# A nanobody against the autoproteolytic subunit of DNA polymerase V

A tryptophan marks this site, lying on a strand of the target that follows a loop with two aspartates. The target is the autoproteolytic subunit of translesion error-prone DNA polymerase V from Flavobacterium, possibly just one domain of it. Every structure and binding effect described here comes from computation, not measurement.

Target sequence: MDIPFFPDGVSAGFPSPADDYCEQTISLDTEVFGNAPFTKFCVRVTGTSMKDAGIDHGDIVVVDKGIEPADHDIAVCVLNGEFTLKRLKVEKDSLWLLPENNQFKPIPIPKDADFEVWGIVTHTLKYHRKRK

Starting nanobody: QVQLVESGGGLVQAGGSLRLSCAASGFTIEGKKPAWYRQAPGKEREWVAAIWSRIGLTRYADSVKGRFTISRDNAKNTVYLQMNSLKPEDTAVYYCNVKDFPGPGEIIDYWGQGTQVTVSA

Numbering is sequential along each chain, with no antibody scheme applied. Each design makes its swaps in the parent sequence, the best nanobody so far, and is compared with it.

## 1. R54M

Binder Arg54, in CDR2, hydrogen-bonds to the backbone of target Lys65 and Val117 and lies against Pro69 and Glu116. The calculation disfavors the swap and yields no reliable pose. Methionine is long but cannot donate those hydrogen bonds, which probably explains the loss.

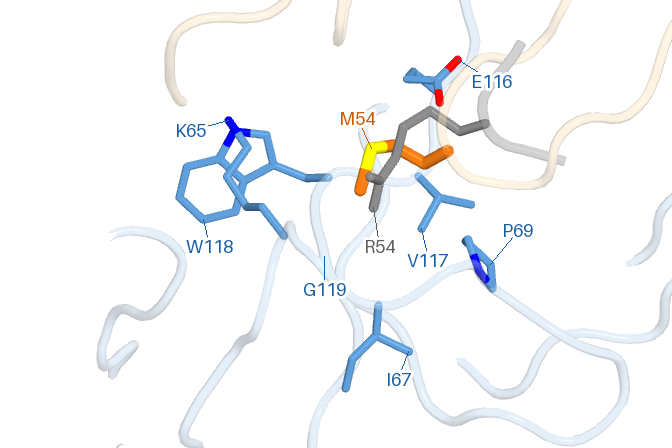
R54M near target Lys65, Pro69, Glu116 and Val117, with the old side chain gray, the new one orange and target residues blue. Throughout, dashed lines are the polar contacts of just the one model drawn; a bond that most other predictions lack is treated as absent in the text.

## 2. F101R + G103M

In the binder's CDR3, Phe101 rests on target Val78 and Glu116, while Gly103 only grazes target Phe83 and Trp118. The pair is strongly disfavored by the calculation, and its placement is uncertain. Charge beside a valine or lost loop flexibility could be responsible; this design cannot separate them.

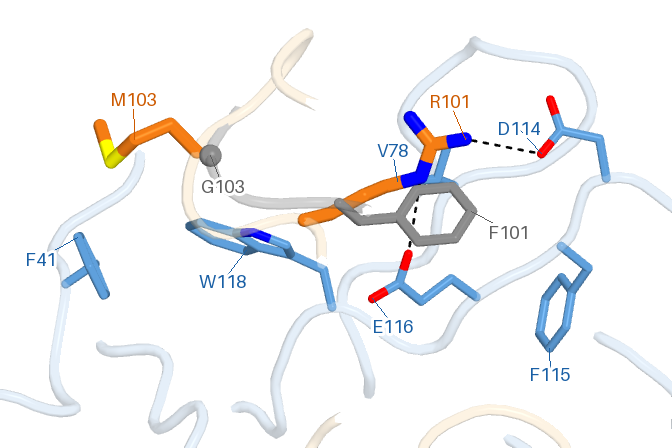
F101R + G103M near target Val78, Glu116 and Trp118.

## 3. K33R

Binder Lys33, in CDR1, donates a hydrogen bond to the backbone of target Ala113. The calculation favors arginine, and K33R enters the parent sequence.

Arg33 forms a salt bridge with target Asp114 and hydrogen-bonds to the Phe115 backbone. Its branched guanidinium tip likely serves both partners more easily than lysine's single amine could. Binder Trp52 also gains contact with target Pro110, and binder Phe101 a backbone hydrogen bond to target Trp118.

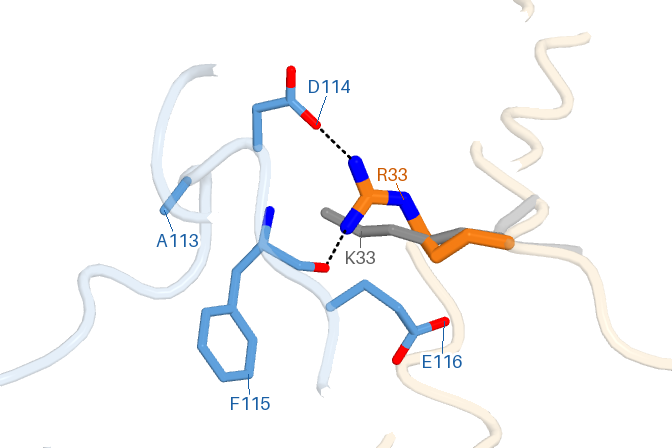
K33R beside target Ala113, Asp114 and Phe115.

## 4. L57I + P104Y

Binder Leu57, in CDR2, brushes target Glu91, Lys92 and Ser94; binder Pro104, in CDR3, sits against target Phe83 and Trp118. Together the swaps are heavily disfavored by the calculation, leaving no dependable pose. Proline may shape the loop to fit the two rings, but either swap could be the cause.

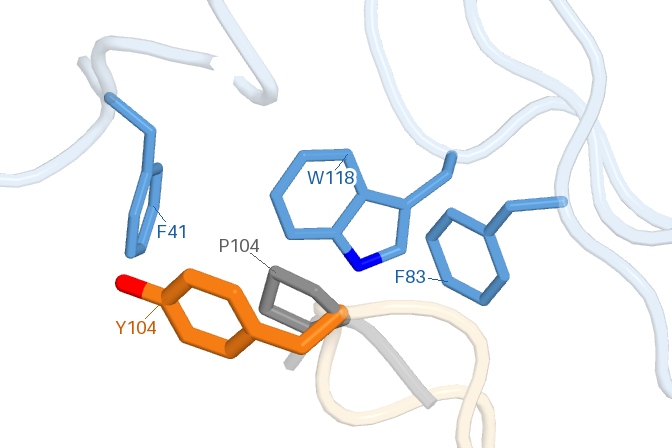
P104Y overlaid on the parent's pose, near target Phe41, Phe83 and Trp118.

## 5. I55T

Binder Ile55, in CDR2, nestles among target Pro69, Leu95 and Val117. Threonine is strongly disfavored by the calculation, which cannot place the nanobody with confidence. A smaller side chain bearing a hydroxyl probably suits this nonpolar patch poorly.

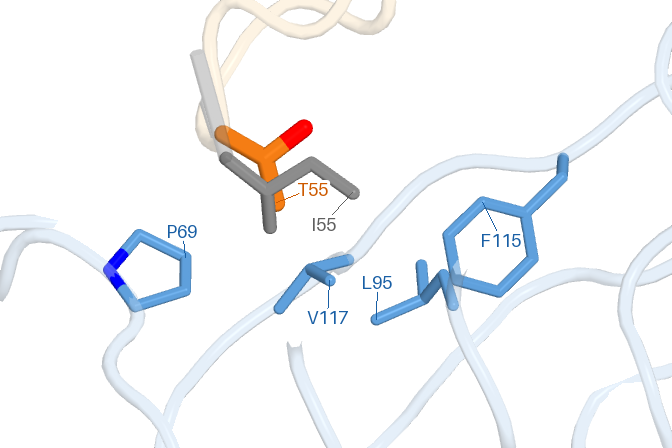
I55T among target Pro69, Leu95, Phe115 and Val117.

## 6. F101R

Binder Phe101 contacts target Val78 and Glu116, and makes backbone hydrogen bonds to target Lys65 and Trp118. The calculation disfavors arginine by a wide margin, with no convincing pose. This swap is therefore damaging even without G103M. Despite the nearby acids, the position seems to need a nonpolar face.

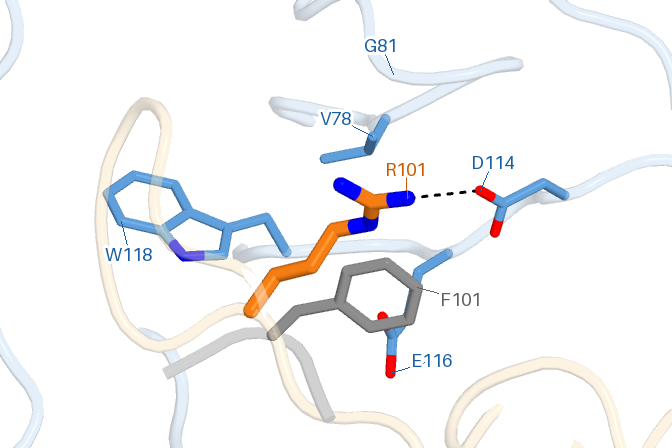
F101R near target Val78, Asp114, Glu116 and Trp118.

## 7. F101M

Methionine replaces the same binder ring over target Val78 and Glu116. It is disfavored by the calculation, though less than arginine.

Met101 keeps both packing partners but loses the backbone hydrogen bonds, and binder Trp52 and Tyr60 lose touch with target Lys111. A flexible nonpolar chain apparently supports the loop less well than a flat ring.

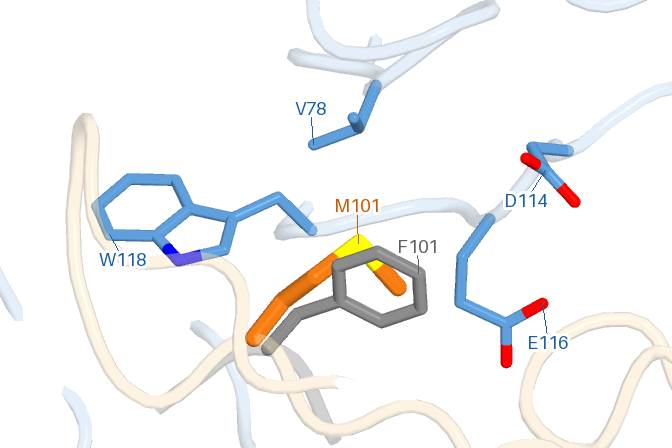
F101M near target Val78, Glu116 and Trp118.

## 8. W52Y

Binder Trp52, in CDR2, spans target Leu95, Ile109, Pro110, Lys111 and Phe115. The calculation disfavors tyrosine.

Tyr52 still meets target Phe115 and hydrogen-bonds to the backbone of Lys111 and Ala113, but gives up the other packing. Binder Arg59 and Tyr60 lose hydrogen bonds to target Asp93 and Lys111, respectively. The new polar contacts seem a poor exchange for nonpolar ones.

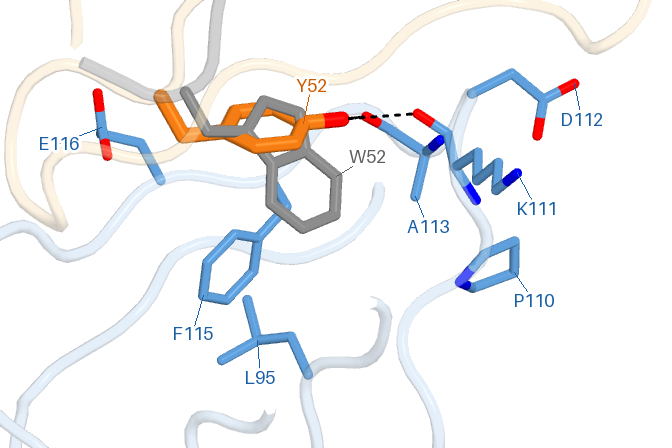
W52Y near target Leu95, Lys111, Ala113 and Phe115.

## 9. L57D

Binder Leu57 has only glancing contact with target Glu91, Lys92 and Ser94. Aspartate is sharply disfavored by the calculation, and no trustworthy pose emerges. Such light contacts do not explain so large an effect, though repulsion from target Glu91 or a change in CDR2 shape is possible.

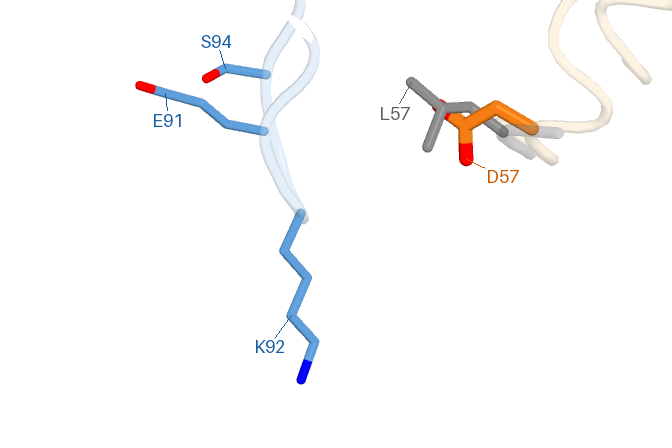
L57D beside target Glu91, Lys92 and Ser94.

## 10. W52Q

Glutamine takes the place of binder Trp52, which covers target Leu95, Ile109 through Lys111, and Phe115. This design is disfavored by the calculation.

Gln52 merely skims the area, and binder Arg59 loses its hydrogen bond to target Asp93. As with tyrosine, a polar tip appears ill matched to this largely hydrophobic surface.

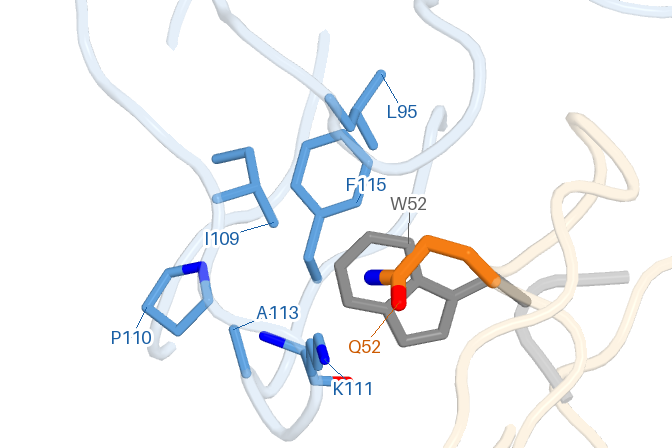
W52Q near target Leu95, Ile109, Lys111 and Phe115.

## 11. R33M

Binder Arg33 pairs with target Asp114 and hydrogen-bonds to the Phe115 backbone. The calculation strongly disfavors methionine and settles on no clear pose. Methionine can make neither interaction, suggesting that arginine's charged tip matters more than its length.

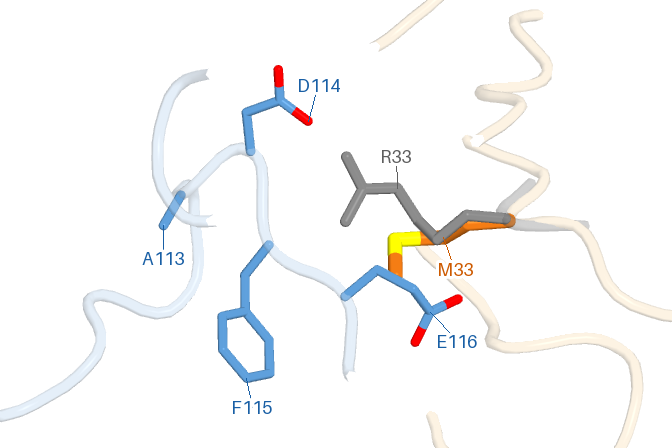
R33M overlaid on the parent's pose, beside target Asp114 and Phe115.

## 12. R54K + R59K

Binder Arg54 hydrogen-bonds to the backbone of target Lys65, Ile67 and Val117. Binder Arg59, also in CDR2, bonds to the target Asp93 backbone and lies along Lys111. The double swap is heavily disfavored by the calculation, with an uncertain pose. Both charges survive, so arginine's reach and multiple donors probably matter at one or both positions.

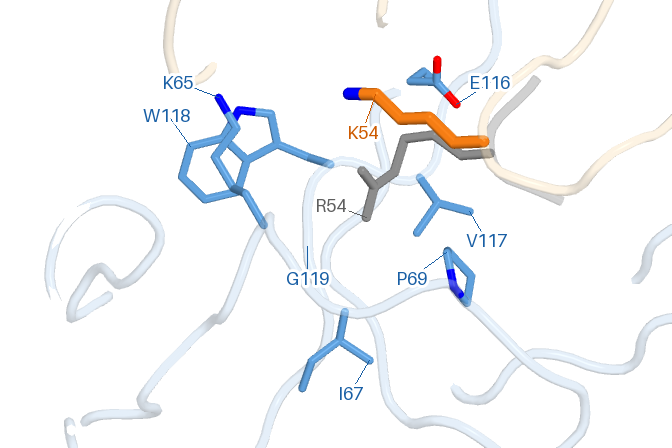
R54K overlaid on the parent's pose, near target Lys65, Ile67 and Val117.

## 13. I55L + F101W

Binder Ile55 touches target Pro69, Leu95 and Val117, while binder Phe101 lies over target Val78 and Glu116. The pair is favored by the calculation, and both swaps join K33R in the parent sequence.

Leu55 retains target Leu95 and Val117. Trp101 keeps the old packing and extends to target Phe83 and Asp114. Binder Ser53 and Arg54 gain backbone hydrogen bonds to target Glu116, and Arg54 also reaches the Trp118 backbone. Binder Arg59 loses target Asp93, and binder Pro104 loses target Trp118. A broader ring and closer pairing with the strand may both help, but neither swap can be credited alone.

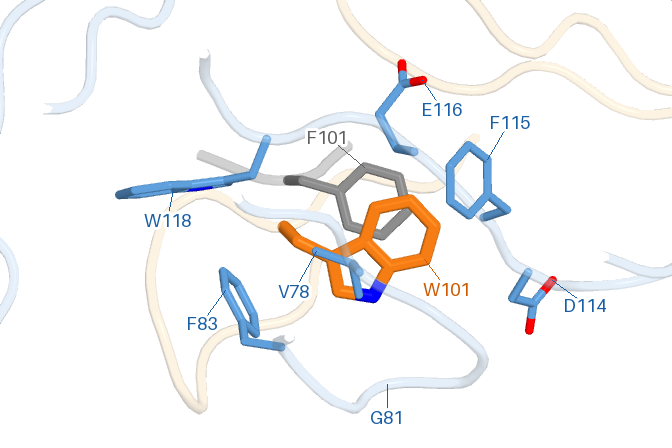
F101W near target Val78, Phe83, Asp114, Glu116 and Trp118.

## 14. R33A + P102L

Binder Arg33 holds the salt bridge to target Asp114; binder Pro102, in CDR3, makes a backbone hydrogen bond to target Trp118. The calculation strongly disfavors this combination and offers no reliable pose. Losing the salt bridge fits the R33M result, although removing proline may also loosen the loop.

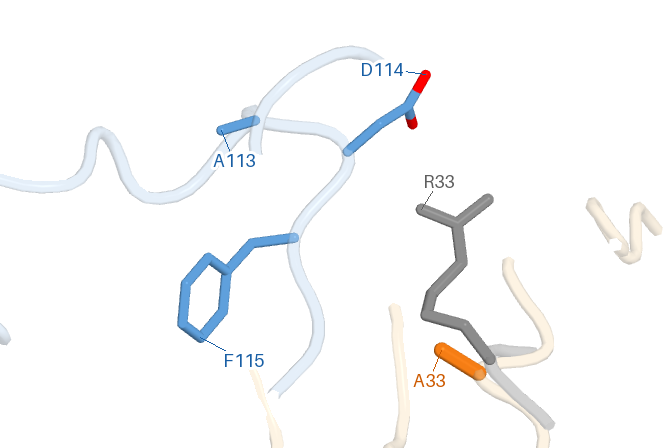
R33A overlaid on the parent's pose, beside target Ala113, Asp114 and Phe115.

## 15. R59M

Binder Arg59 lies along target Lys111. Methionine is disfavored by the calculation, and by a large margin.

Met59 keeps that contact, while binder Tyr60 loses its backbone hydrogen bond to target Lys111 and the binder's own Lys65 approaches that like-charged residue. These modest shifts do not readily explain the size of the drop.

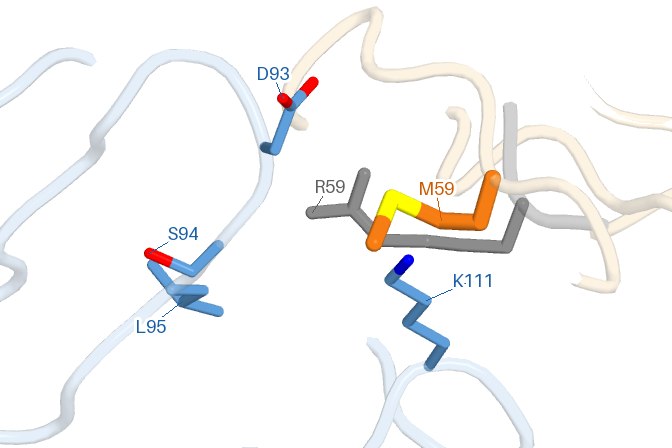
R59M near target Asp93, Leu95 and Lys111.

## 16. K99N

Binder Lys99, in CDR3, leans on target Asp114 and forms a salt bridge with it. The calculation comes out strongly against asparagine.

Asn99 hardly reaches the aspartate, and binder Ser53 loses its backbone hydrogen bond to target Glu116. Short and neutral, asparagine likely removes an important second positive partner for target Asp114.

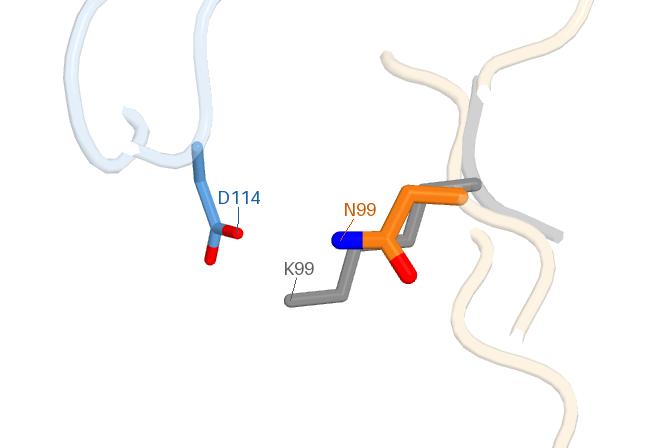
K99N beside target Asp114.

## 17. W52I

Binder Trp52 still stretches across target Leu95, Ile109, Pro110, Lys111 and Phe115. Isoleucine is favored by the calculation and is kept.

Ile52 contacts only target Phe115 and Glu116. Binder Leu55 gains target Val90, and binder Arg59 hydrogen-bonds to the target Ile109 backbone. A compact nonpolar residue may let its neighbors settle closer without adding the polarity of tyrosine or glutamine, although those were tried in an earlier parent.

Binder Arg54 stops packing against target Lys65. The two shifts around target Lys111 seen with R59M also recur, so they alone are unlikely to decide an outcome.

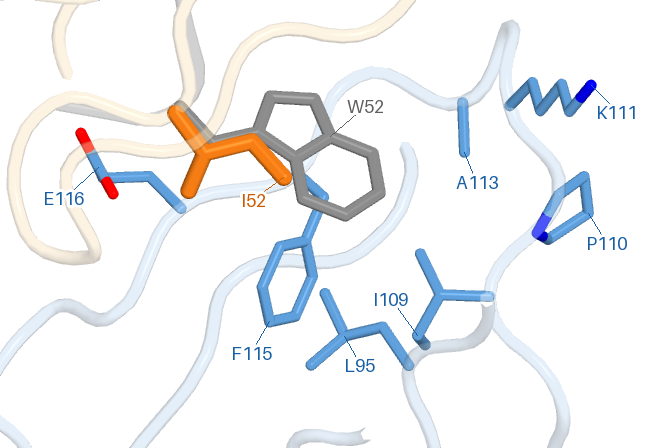
W52I near target Leu95, Ile109, Phe115 and Glu116.

## What this target wants

The best design carries K33R + W52I + I55L + F101W. The calculation strongly favors it over the starting nanobody, and its predicted interface is moderately confident.

Final nanobody: QVQLVESGGGLVQAGGSLRLSCAASGFTIEGKRPAWYRQAPGKEREWVAAIISRLGLTRYADSVKGRFTISRDNAKNTVYLQMNSLKPEDTAVYYCNVKDWPGPGEIIDYWGQGTQVTVSA

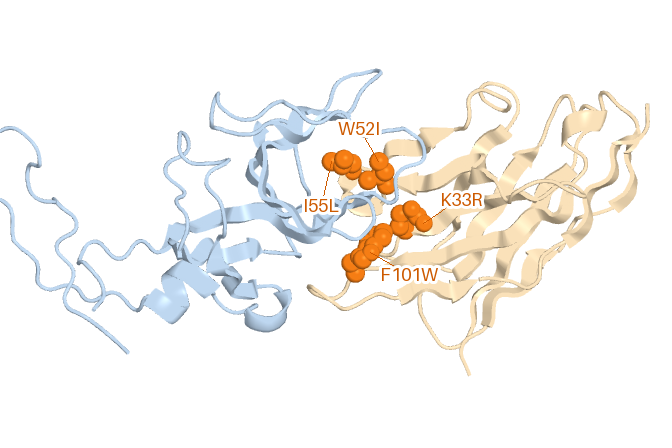
The whole final complex, with the target pale blue, the binder pale orange and side chains that differ from the start as orange spheres.

The predictions favor two positive partners for target Asp114: arginine at binder position 33 and lysine at 99. They also favor arginine at binder 54, hydrogen-bonding to the target backbone at Lys65, Ile67, Val117 and Trp118, and at binder 59, beside target Ile109 and Lys111, though the reason there is less clear.

For packing, they favor an aromatic ring at binder 101 over target Val78 and Phe83. They prefer branched nonpolar side chains at binder 52, against target Phe115, and at binder 55, among target Pro69, Val90, Leu95 and Val117.

Binder Pro102 and Pro104 meet target Trp118, but were changed only alongside other swaps. Framework Trp47 and Asp62 engage target Lys111 and remain untested.

The predictions argue against neutral replacements at binder 33, 54, 59 and 99, polar side chains at 52 and 55, arginine or methionine at 101, and aspartate at 57.